# Mutating a nanobody against a DUF4143 domain-containing protein

Target, a DUF4143 domain-containing protein from Sphingobacterium: MPSWASPYFYRTAAGAKVDLVIDAGNDKRIAIEIKRSMTPTLSKGFMNGCDDIQATHRFFVYPGYERFRLSKDVEAIPLKVMLKELSLILGI

Starting nanobody (the binder), numbered sequentially along its chain: QVQLQESGGGLVQPGGSLRLSCAASGDVSSILIMGWYRQSPGKQRELVATILIIGVTNHVYSVKGRFTISRENAKNAWYLQMNSLKPEDTGVYYCHAISEDLDESWGQGTQVTVSS

Co-folded model of the target and the binder:
Amino acid sequence: MPSWASPYFYRTAAGAKVDLVIDAGNDKRIAIEIKRSMTPTLSKGFMNGCDDIQATHRFFVYPGYERFRLSKDVEAIPLKVMLKELSLILGI
Amino acid sequence: QVQLQESGGGLVQPGGSLRLSCAASGDVSSILIMGWYRQSPGKQRELVATILIIGVTNHVYSVKGRFTISRENAKNAWYLQMNSLKPEDTGVYYCHAISEDLDESWGQGTQVTVSS
């Protein structure tokens, strides 16, 4: 059974970062990785997780100021900008 | 520079209810993600629920239908309404916040004990 059917975060006690999966309905699944690095680098774990859940929107949230493509399918994006984009996707 | 303080924990019988509150102070306008975690004895701290500043909520499967996260914009506070409590819900509950620069803030925790 797909893990994205249960919307929640995986976190360590150290509180290093937060990964979000949002099931938005209408076959929209948003995958969000949050990293505190100014130099975002895609991990195989995130890429494989996105493929497994068939994420339709893939955001790498970092503390920088610019939005840009990390790959064909993944955008690097500031948190505040990502939330605005999420509002548009959800129609809210 | 955000400070968080939990309240509302306590001892309750199975099937009972509690309402946890988190009060935020300091640079509260920067907070964009709010949440609750819990830690049971001998286990890792685990996510319970989140609410984004835009109103989107998520709850882990084990609490869906029993717990509800909510917030009040004017008071810089968020809540966890806990209904139909089970012994398995026993633990220390922490409020959590992520600011726009991705800083994380944690409360000191409030004990919830569900026991007959």
């Amino acid at each position: 059974m797909p893990s994205w059917a249960s919307p929640y975060f995986y976190r360590t006690a150290a509180g290093a970062k937060v990964d979000l999966v949002i099931d938005a309905g209408n076959d929209k699944r948003i995958a969000i990785e949050i990293k505190r690095s100014m130099t975002p680098t895609l991990s195989k774990g995130f890429m494989n997780g996105c493929d497994d859940i068939q994420a339709t929107h893939r955001f790498f949230v970092y503390p920088g100021y610019e939005r840009f493509r990390l790959s064909k399918d993944v955008e690097a994006i500031p948190l505040k900008v990502m939330l605005k984009e999420l509002s548009l996707i959800l129609g809210i | 520079q955000v400070q968080l303080q939990e309240s509302g924990g306590g001892l309750v019988q199975p099937g009972g209810s509690l309402r946890l509150s988190c009060a935020a102070s300091g640079d509260v306008s920067s907070i964009l993600i709010m949440g609750w975690y819990r830690q049971s004895p001998g286990k890792q701290r685990e996510l319970v629920a989140t609410i984004l500043i835009i109103g989107v909520t998520n709850h882990v499967y084990s609490v869906k239908g029993r717990f509800t996260i909510s917030r009040e914009n004017a008071k810089n506070a968020w809540y966890l309404q806990m209904n139909s409590l089970k012994p398995e819900d026993t633990g220390v509950y922490y409020c959590h916040a992520i600011s726009e620069d991705l800083d994380e803030s944690w409360g000191q925790g409030t004990q919830v004990t569900v026991s007959s």

All structures and outcomes here come from prediction, and no binding was measured.

## Asparagine 58 to leucine, leucine 102 to glycine

What do these mutations in the binder's CDR2 and CDR3 loops do? Together they are computed to be strongly unfavorable. Asn58 rests on the target's Pro7, and Leu102 on its Ile34, Val61, Tyr62, Pro63 and Leu79. The variant has no reliable placement, plausibly because glycine leaves that largely hydrophobic patch unfilled. The starting design remains the running best.

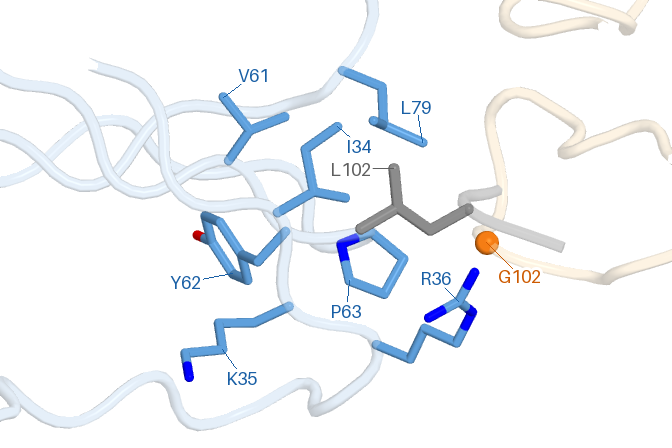
Leucine 102 to glycine near the target's Ile34, Tyr62 and Pro63, with the old side chain gray, the new orange and target residues blue. Each close-up shows one of several predicted models, with close polar atoms joined by dashes; the text goes by what most predictions agree on, which may be fewer bonds.

## Valine 56 to phenylalanine, serine 99 to lysine

How do larger side chains fare in CDR2 and CDR3? This pair is computed to be unfavorable and is dropped. Val56 grazes the target's Leu90 and Ile92, whereas Phe56 packs against both and Met1. Position 99 still only brushes the target's Leu79. The binder's Asp103 loses its salt bridge to Arg36, which may offset the added packing.

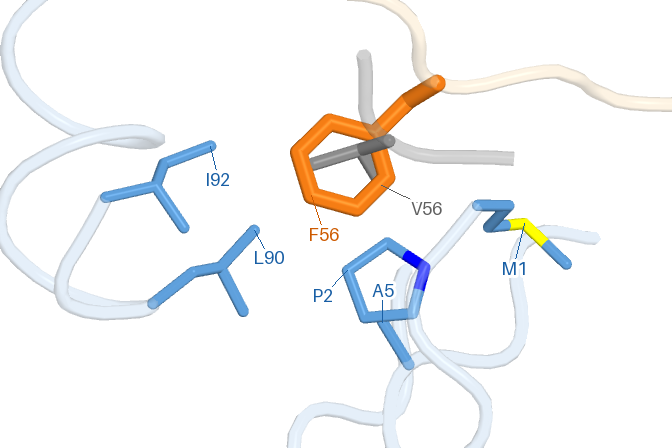
Valine 56 to phenylalanine beside the target's Met1, Leu90 and Ile92.

## Leucine 32 to isoleucine, isoleucine 54 to serine

What follows from changing CDR1 and CDR2 together? The computed effect is strongly unfavorable. Leu32 lies against the target's helical Leu79, Lys80 and Leu83, and Ile54 against Leu83 and Leu86. The variant cannot be confidently positioned. Small, polar serine is a poor match for leucines, though the altered branching at 32 may also matter.

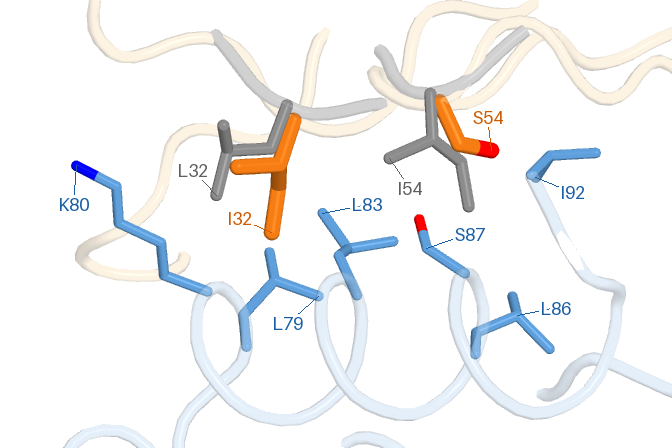
Leucine 32 to isoleucine and isoleucine 54 to serine, overlaid on the earlier pose near the target's Leu79, Leu83 and Leu86.

## Aspartate 101 to arginine, leucine 102 to valine

How does CDR3 respond to a charge reversal beside a shorter side chain? The combination is computed to be favorable and becomes the running best. Asp101 hardly reaches the target's Pro63, while the longer Arg101 packs against Tyr65 and hydrogen-bonds to it. Val102 keeps leucine's contacts with Tyr62 and Pro63, and adds packing and a backbone hydrogen bond with Arg36. Either mutation could supply the gain.

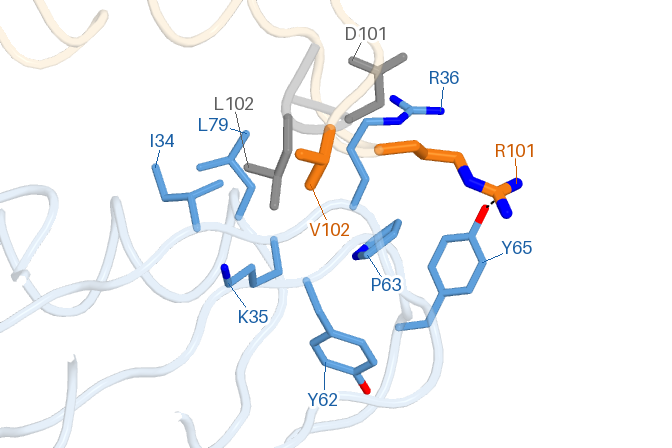
Aspartate 101 to arginine and leucine 102 to valine near the target's Arg36, Pro63 and Tyr65.

## Isoleucine 54 to alanine, valine 56 to tyrosine

Can bulk move from one CDR2 position to another? The exchange is computed to be strongly unfavorable. Ile54 covers the target's Leu83 and Leu86, and Val56 now touches Met1, but the variant finds no dependable pose. Alanine may be too short for the helix, or tyrosine too large for its site.

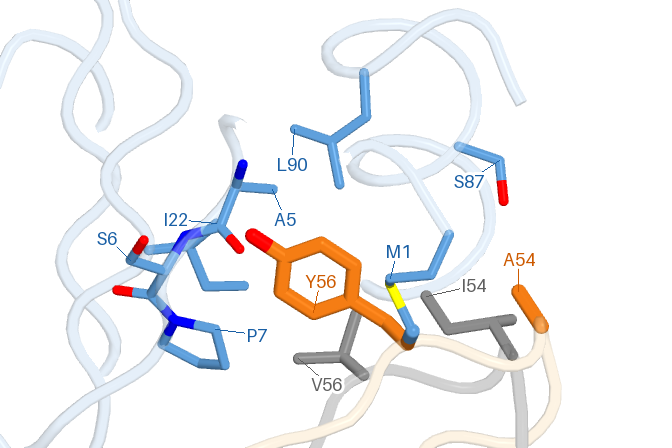
Valine 56 to tyrosine and isoleucine 54 to alanine near the target's Met1, Ser87 and Leu90.

## Valine 102 to glycine

Does this CDR3 position need a side chain? Removing it is computed to be strongly unfavorable, and the pose becomes uncertain. Val102 packs against the target's Arg36, Tyr62 and Pro63. Glycine could still make the backbone hydrogen bond to Arg36, so lost packing or a more flexible loop is the likelier cause.

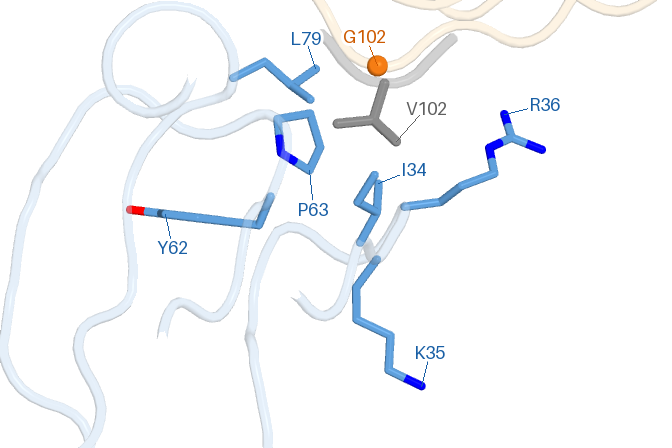
Valine 102 to glycine beside the target's Arg36, Tyr62 and Pro63.

## Asparagine 58 to lysine

What does a positive charge do at this CDR2 site? It is computed to be roughly neutral, so the running best stands. Asn58 now contacts the target's Pro7, Tyr8, Phe9 and Leu20 and hydrogen-bonds to the Tyr8 backbone. In a shifted pose, Lys58 touches Phe9 and bonds to the Val21 backbone. This may compensate for losses, including the bond between the binder's Val102 and Arg36.

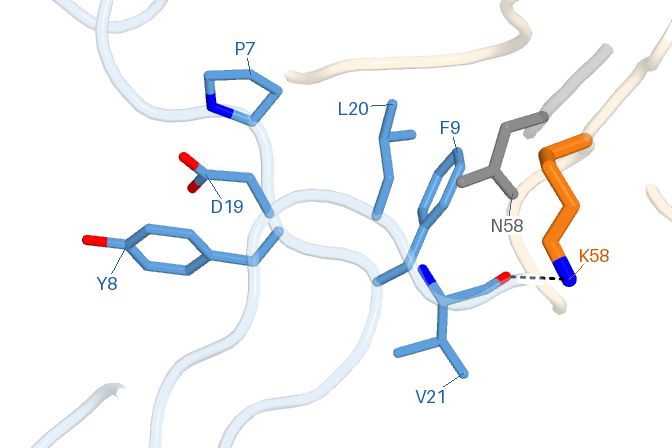
Asparagine 58 to lysine near the target's Tyr8, Phe9 and Val21.

## Serine 99 to leucine

How does a larger hydrophobic residue suit this CDR3 position? It is computed to be unfavorable. Both side chains only skim the target's Leu79, and the binder's Leu52 even gains contact with Met82. The contacts do not explain the decline.

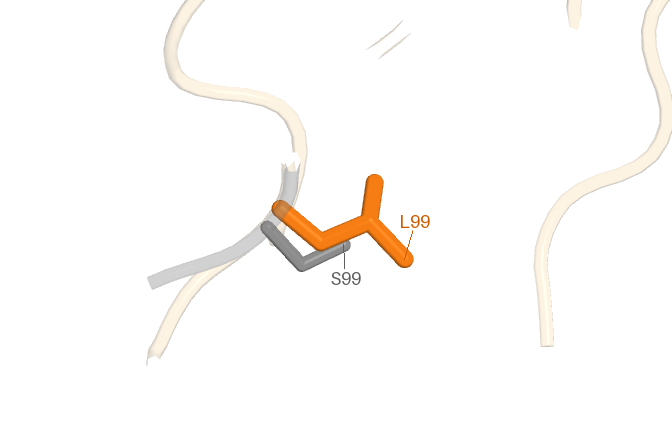
Serine 99 to leucine, with no target residue close enough to draw.

## Isoleucine 54 to valine, serine 99 to glutamate

What about trimming CDR2 while adding charge to CDR3? The computed result is unfavorable. Val54 keeps the target's Leu83 but loses Leu86, and Glu99, like serine, scarcely meets Leu79. New contacts elsewhere, including a hydrogen bond from the binder's Arg101 to the Pro63 backbone, apparently do not compensate.

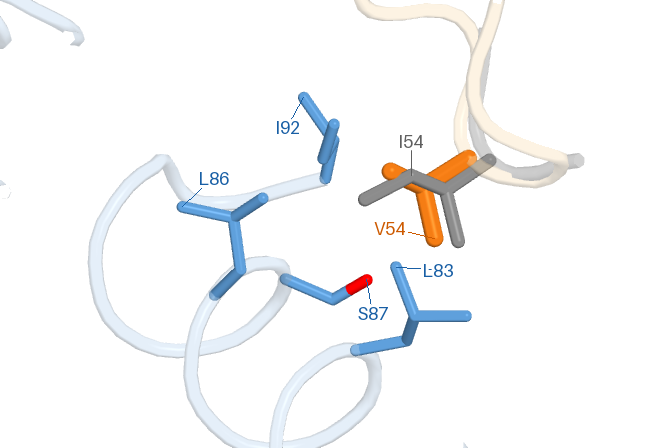
Isoleucine 54 to valine beside the target's Leu83 and Leu86.

## Threonine 57 to proline, glutamate 100 to aspartate

How do a proline in CDR2 and a shorter acid in CDR3 fare? They are computed to be favorable, and both enter the running best. Thr57 only grazes the target's Pro7, whereas Pro57 packs on Met1 and neighboring Val56 gains Pro7. Asp100 preserves glutamate's packing and salt bridge with the target's Lys80. Proline may also stiffen its loop, but neither mutation is tested alone.

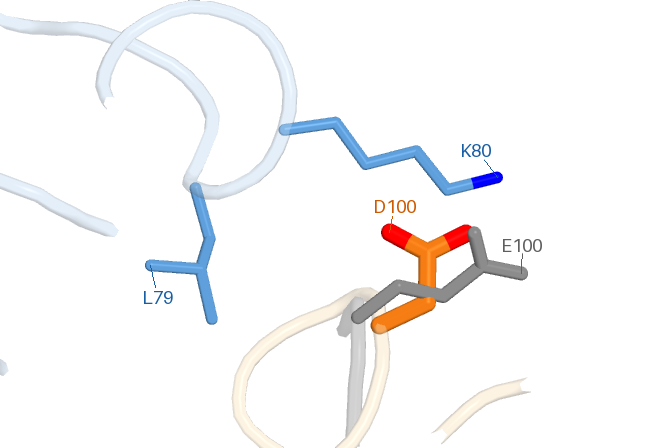
Glutamate 100 to aspartate beside the target's Leu79 and Lys80.

## Asparagine 58 to leucine, arginine 101 to aspartate

What happens with a nonpolar residue in CDR2 and the original acid back in CDR3? The variant is computed to be strongly unfavorable. Leu58 keeps the target's Pro7 and Leu20, but loses Phe9 and Tyr8, as its side chain cannot hydrogen-bond. Asp101 gives up Tyr65 and hardly touches Pro63. The binder's Leu47 and Val56 lose packing too, so the cost may be widely shared.

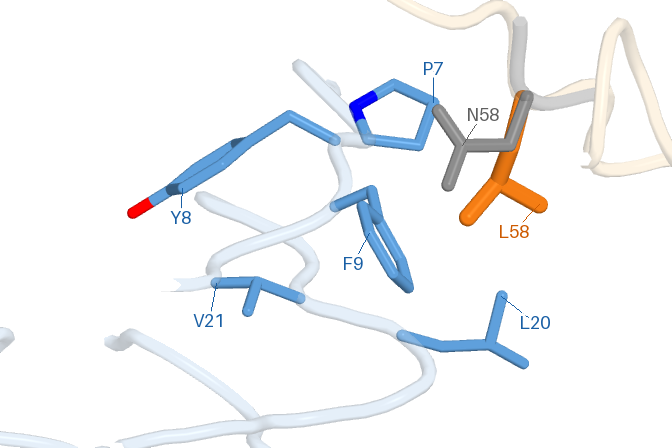
Asparagine 58 to leucine near the target's Pro7, Tyr8, Phe9 and Leu20.

## Arginine 101 to isoleucine, glutamate 104 to arginine

Can the positive charge move along CDR3? Moving it this way is computed to be strongly unfavorable, with no trustworthy pose. Isoleucine cannot reproduce the hydrogen bond from Arg101 to the target's Tyr65. Glu104 lies against the target's Arg36, which could repel another arginine.

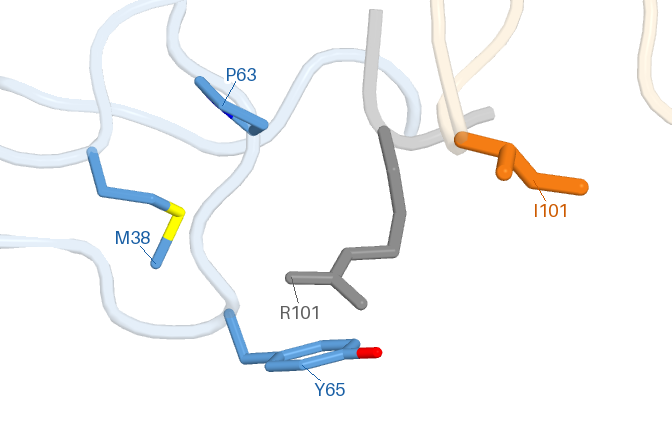
Arginine 101 to isoleucine, overlaid on the earlier pose near the target's Pro63 and Tyr65.

## Isoleucine 33 to leucine, asparagine 58 to methionine

How do these hydrophobic replacements in CDR1 and CDR2 behave? Their computed effect is strongly unfavorable. Leu33 packs on the target's Leu79 as isoleucine does. Met58 retains Pro7, Phe9 and Leu20 but loses Tyr8 and its backbone hydrogen bond. Since lysine is tolerated, position 58 may need a hydrogen-bond donor, although Leu33 could contribute.

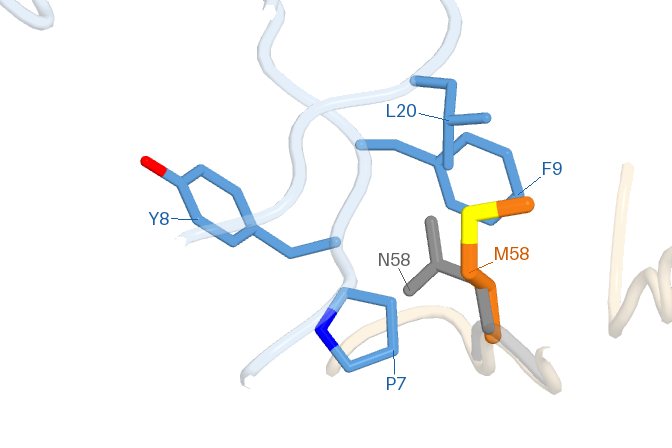
Asparagine 58 to methionine near the target's Pro7, Tyr8, Phe9 and Leu20.

## Leucine 52 to aspartate, glycine 55 to asparagine

What do polar side chains do in this stretch of CDR2? They are computed to be strongly unfavorable, leaving the placement unresolved. Leu52 packs against the target's Leu83, where burying a charge would probably be costly. Gly55 barely reaches the target's Met1, but may help the loop turn.

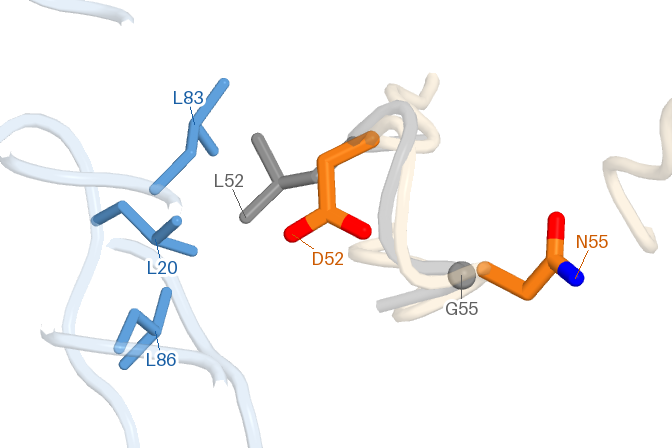
Leucine 52 to aspartate and glycine 55 to asparagine, overlaid on the earlier pose near the target's Leu20, Leu83 and Leu86.

## Isoleucine 54 to asparagine, aspartate 100 to glutamate

What comes of an amide in CDR2 and a longer acid in CDR3? This variant is computed to be strongly unfavorable and lacks a credible pose. Glutamate, like Asp100, pairs with the target's Lys80 in earlier designs. Suspicion therefore falls more on polar Asn54, which replaces the isoleucine covering the target's Leu83 and Leu86.

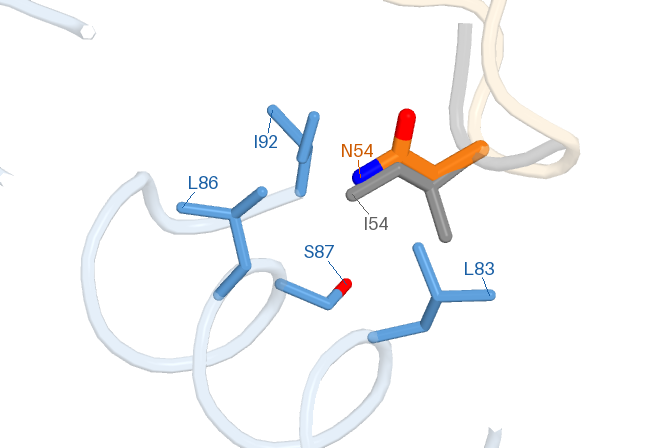
Isoleucine 54 to asparagine, overlaid on the earlier pose near the target's Leu83 and Leu86.

## Threonine 50 to methionine, glutamate 104 to tryptophan

Is there room for bulk at these CDR2 and CDR3 sites? The mutations are computed to be strongly unfavorable together, and no reliable pose emerges. Thr50 brushes the target's Phe9, and Glu104 rests on its Arg36. Either replacement could crowd the interface, and tryptophan also removes a complementary charge.

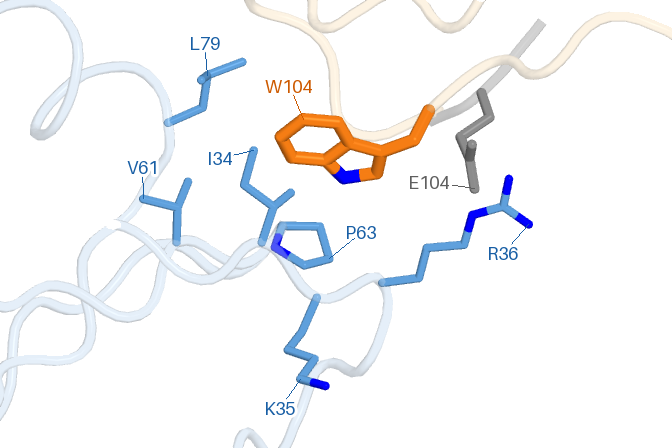
Glutamate 104 to tryptophan near the target's Ile34, Lys35 and Arg36.

## Valine 56 to phenylalanine, serine 99 to aspartate

How does the CDR2 ring fare alongside an acid in CDR3? The pairing is computed to be unfavorable. Val56 touches the target's Met1 and Pro7, while Phe56 reaches Met1, Pro2, Ile22, Leu90 and Ile92. Asp99 stays at the fringe of Leu79. The binder's Asp103 gains a salt bridge to Arg36, though its Asn58 loses Leu20. Contacts offer no clear explanation, but position 99 may resist larger residues.

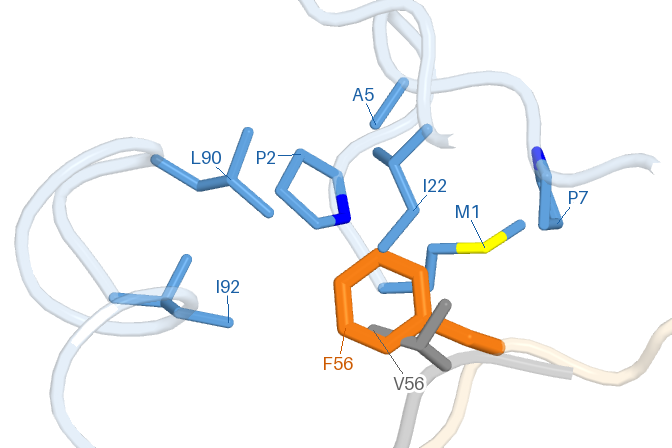
Valine 56 to phenylalanine near the target's Met1, Ile22, Leu90 and Ile92.

## Serine 99 to alanine

What does removing this CDR3 hydroxyl do? It is computed to be favorable and gives a new running best. Ala99, like serine, barely meets the target's Leu79. The binder's Val56 loses Pro7 and its Leu52 gains Met82, but that gain also accompanies the unfavorable Leu99. A small, nonpolar residue may simply fit the loop better.

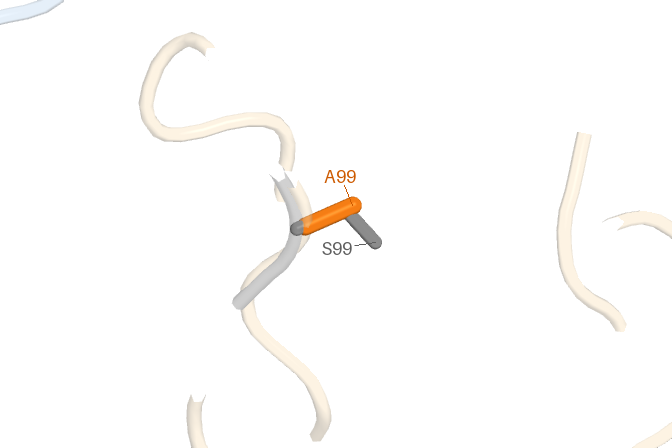
Serine 99 to alanine, with no target residue near enough to show.

## The overall best and what the target wants

The best design carries Pro57, Ala99, Asp100, Arg101 and Val102. It is computed to be far more favorable than the start, with a confidently modeled interface.

Final sequence: QVQLQESGGGLVQPGGSLRLSCAASGDVSSILIMGWYRQSPGKQRELVATILIIGVPNHVYSVKGRFTISRENAKNAWYLQMNSLKPEDTGVYYCHAIADRVDESWGQGTQVTVSS

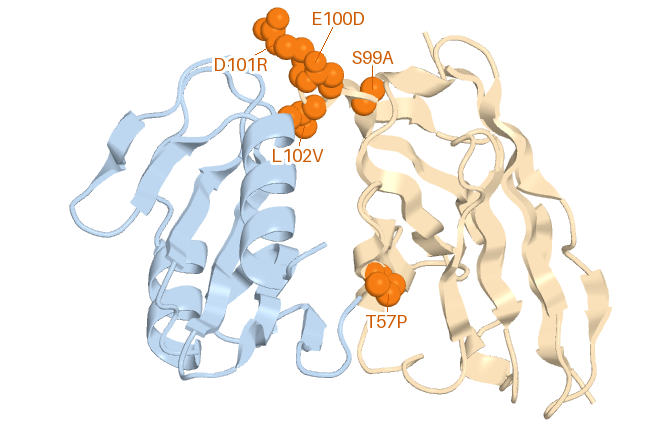
The final complex, with the target pale blue, the binder pale orange and side chains that differ from the start as orange spheres.

The predictions favor hydrophobic cover for the target's helical Leu79, Met82, Leu83 and Leu86, supplied by the binder's Leu32, Ile33, Leu52 and Ile54. Nearby, Val56 and Pro57 meet the target's Met1, while Leu47, Thr50 and Val60 pack on its Phe9. Binder position 58 appears to suit a side chain that can hydrogen-bond to the target's backbone.

In CDR3, they favor alanine at 99, an acid at 100 for the target's Lys80, and arginine at 101 for Pro63 and Tyr65. Valine at 102 packs against the target's Ile34, Arg36, Tyr62 and Pro63, and Glu104 forms a salt bridge with Arg36.

The clearest predicted things to avoid are glycine at 102 and leucine at 99. Evidence from paired mutations also argues against smaller or polar residues at 54, a charge at 52 or 99, aromatic rings at 56, nonpolar residues at 58, and replacing Arg101 or Glu104.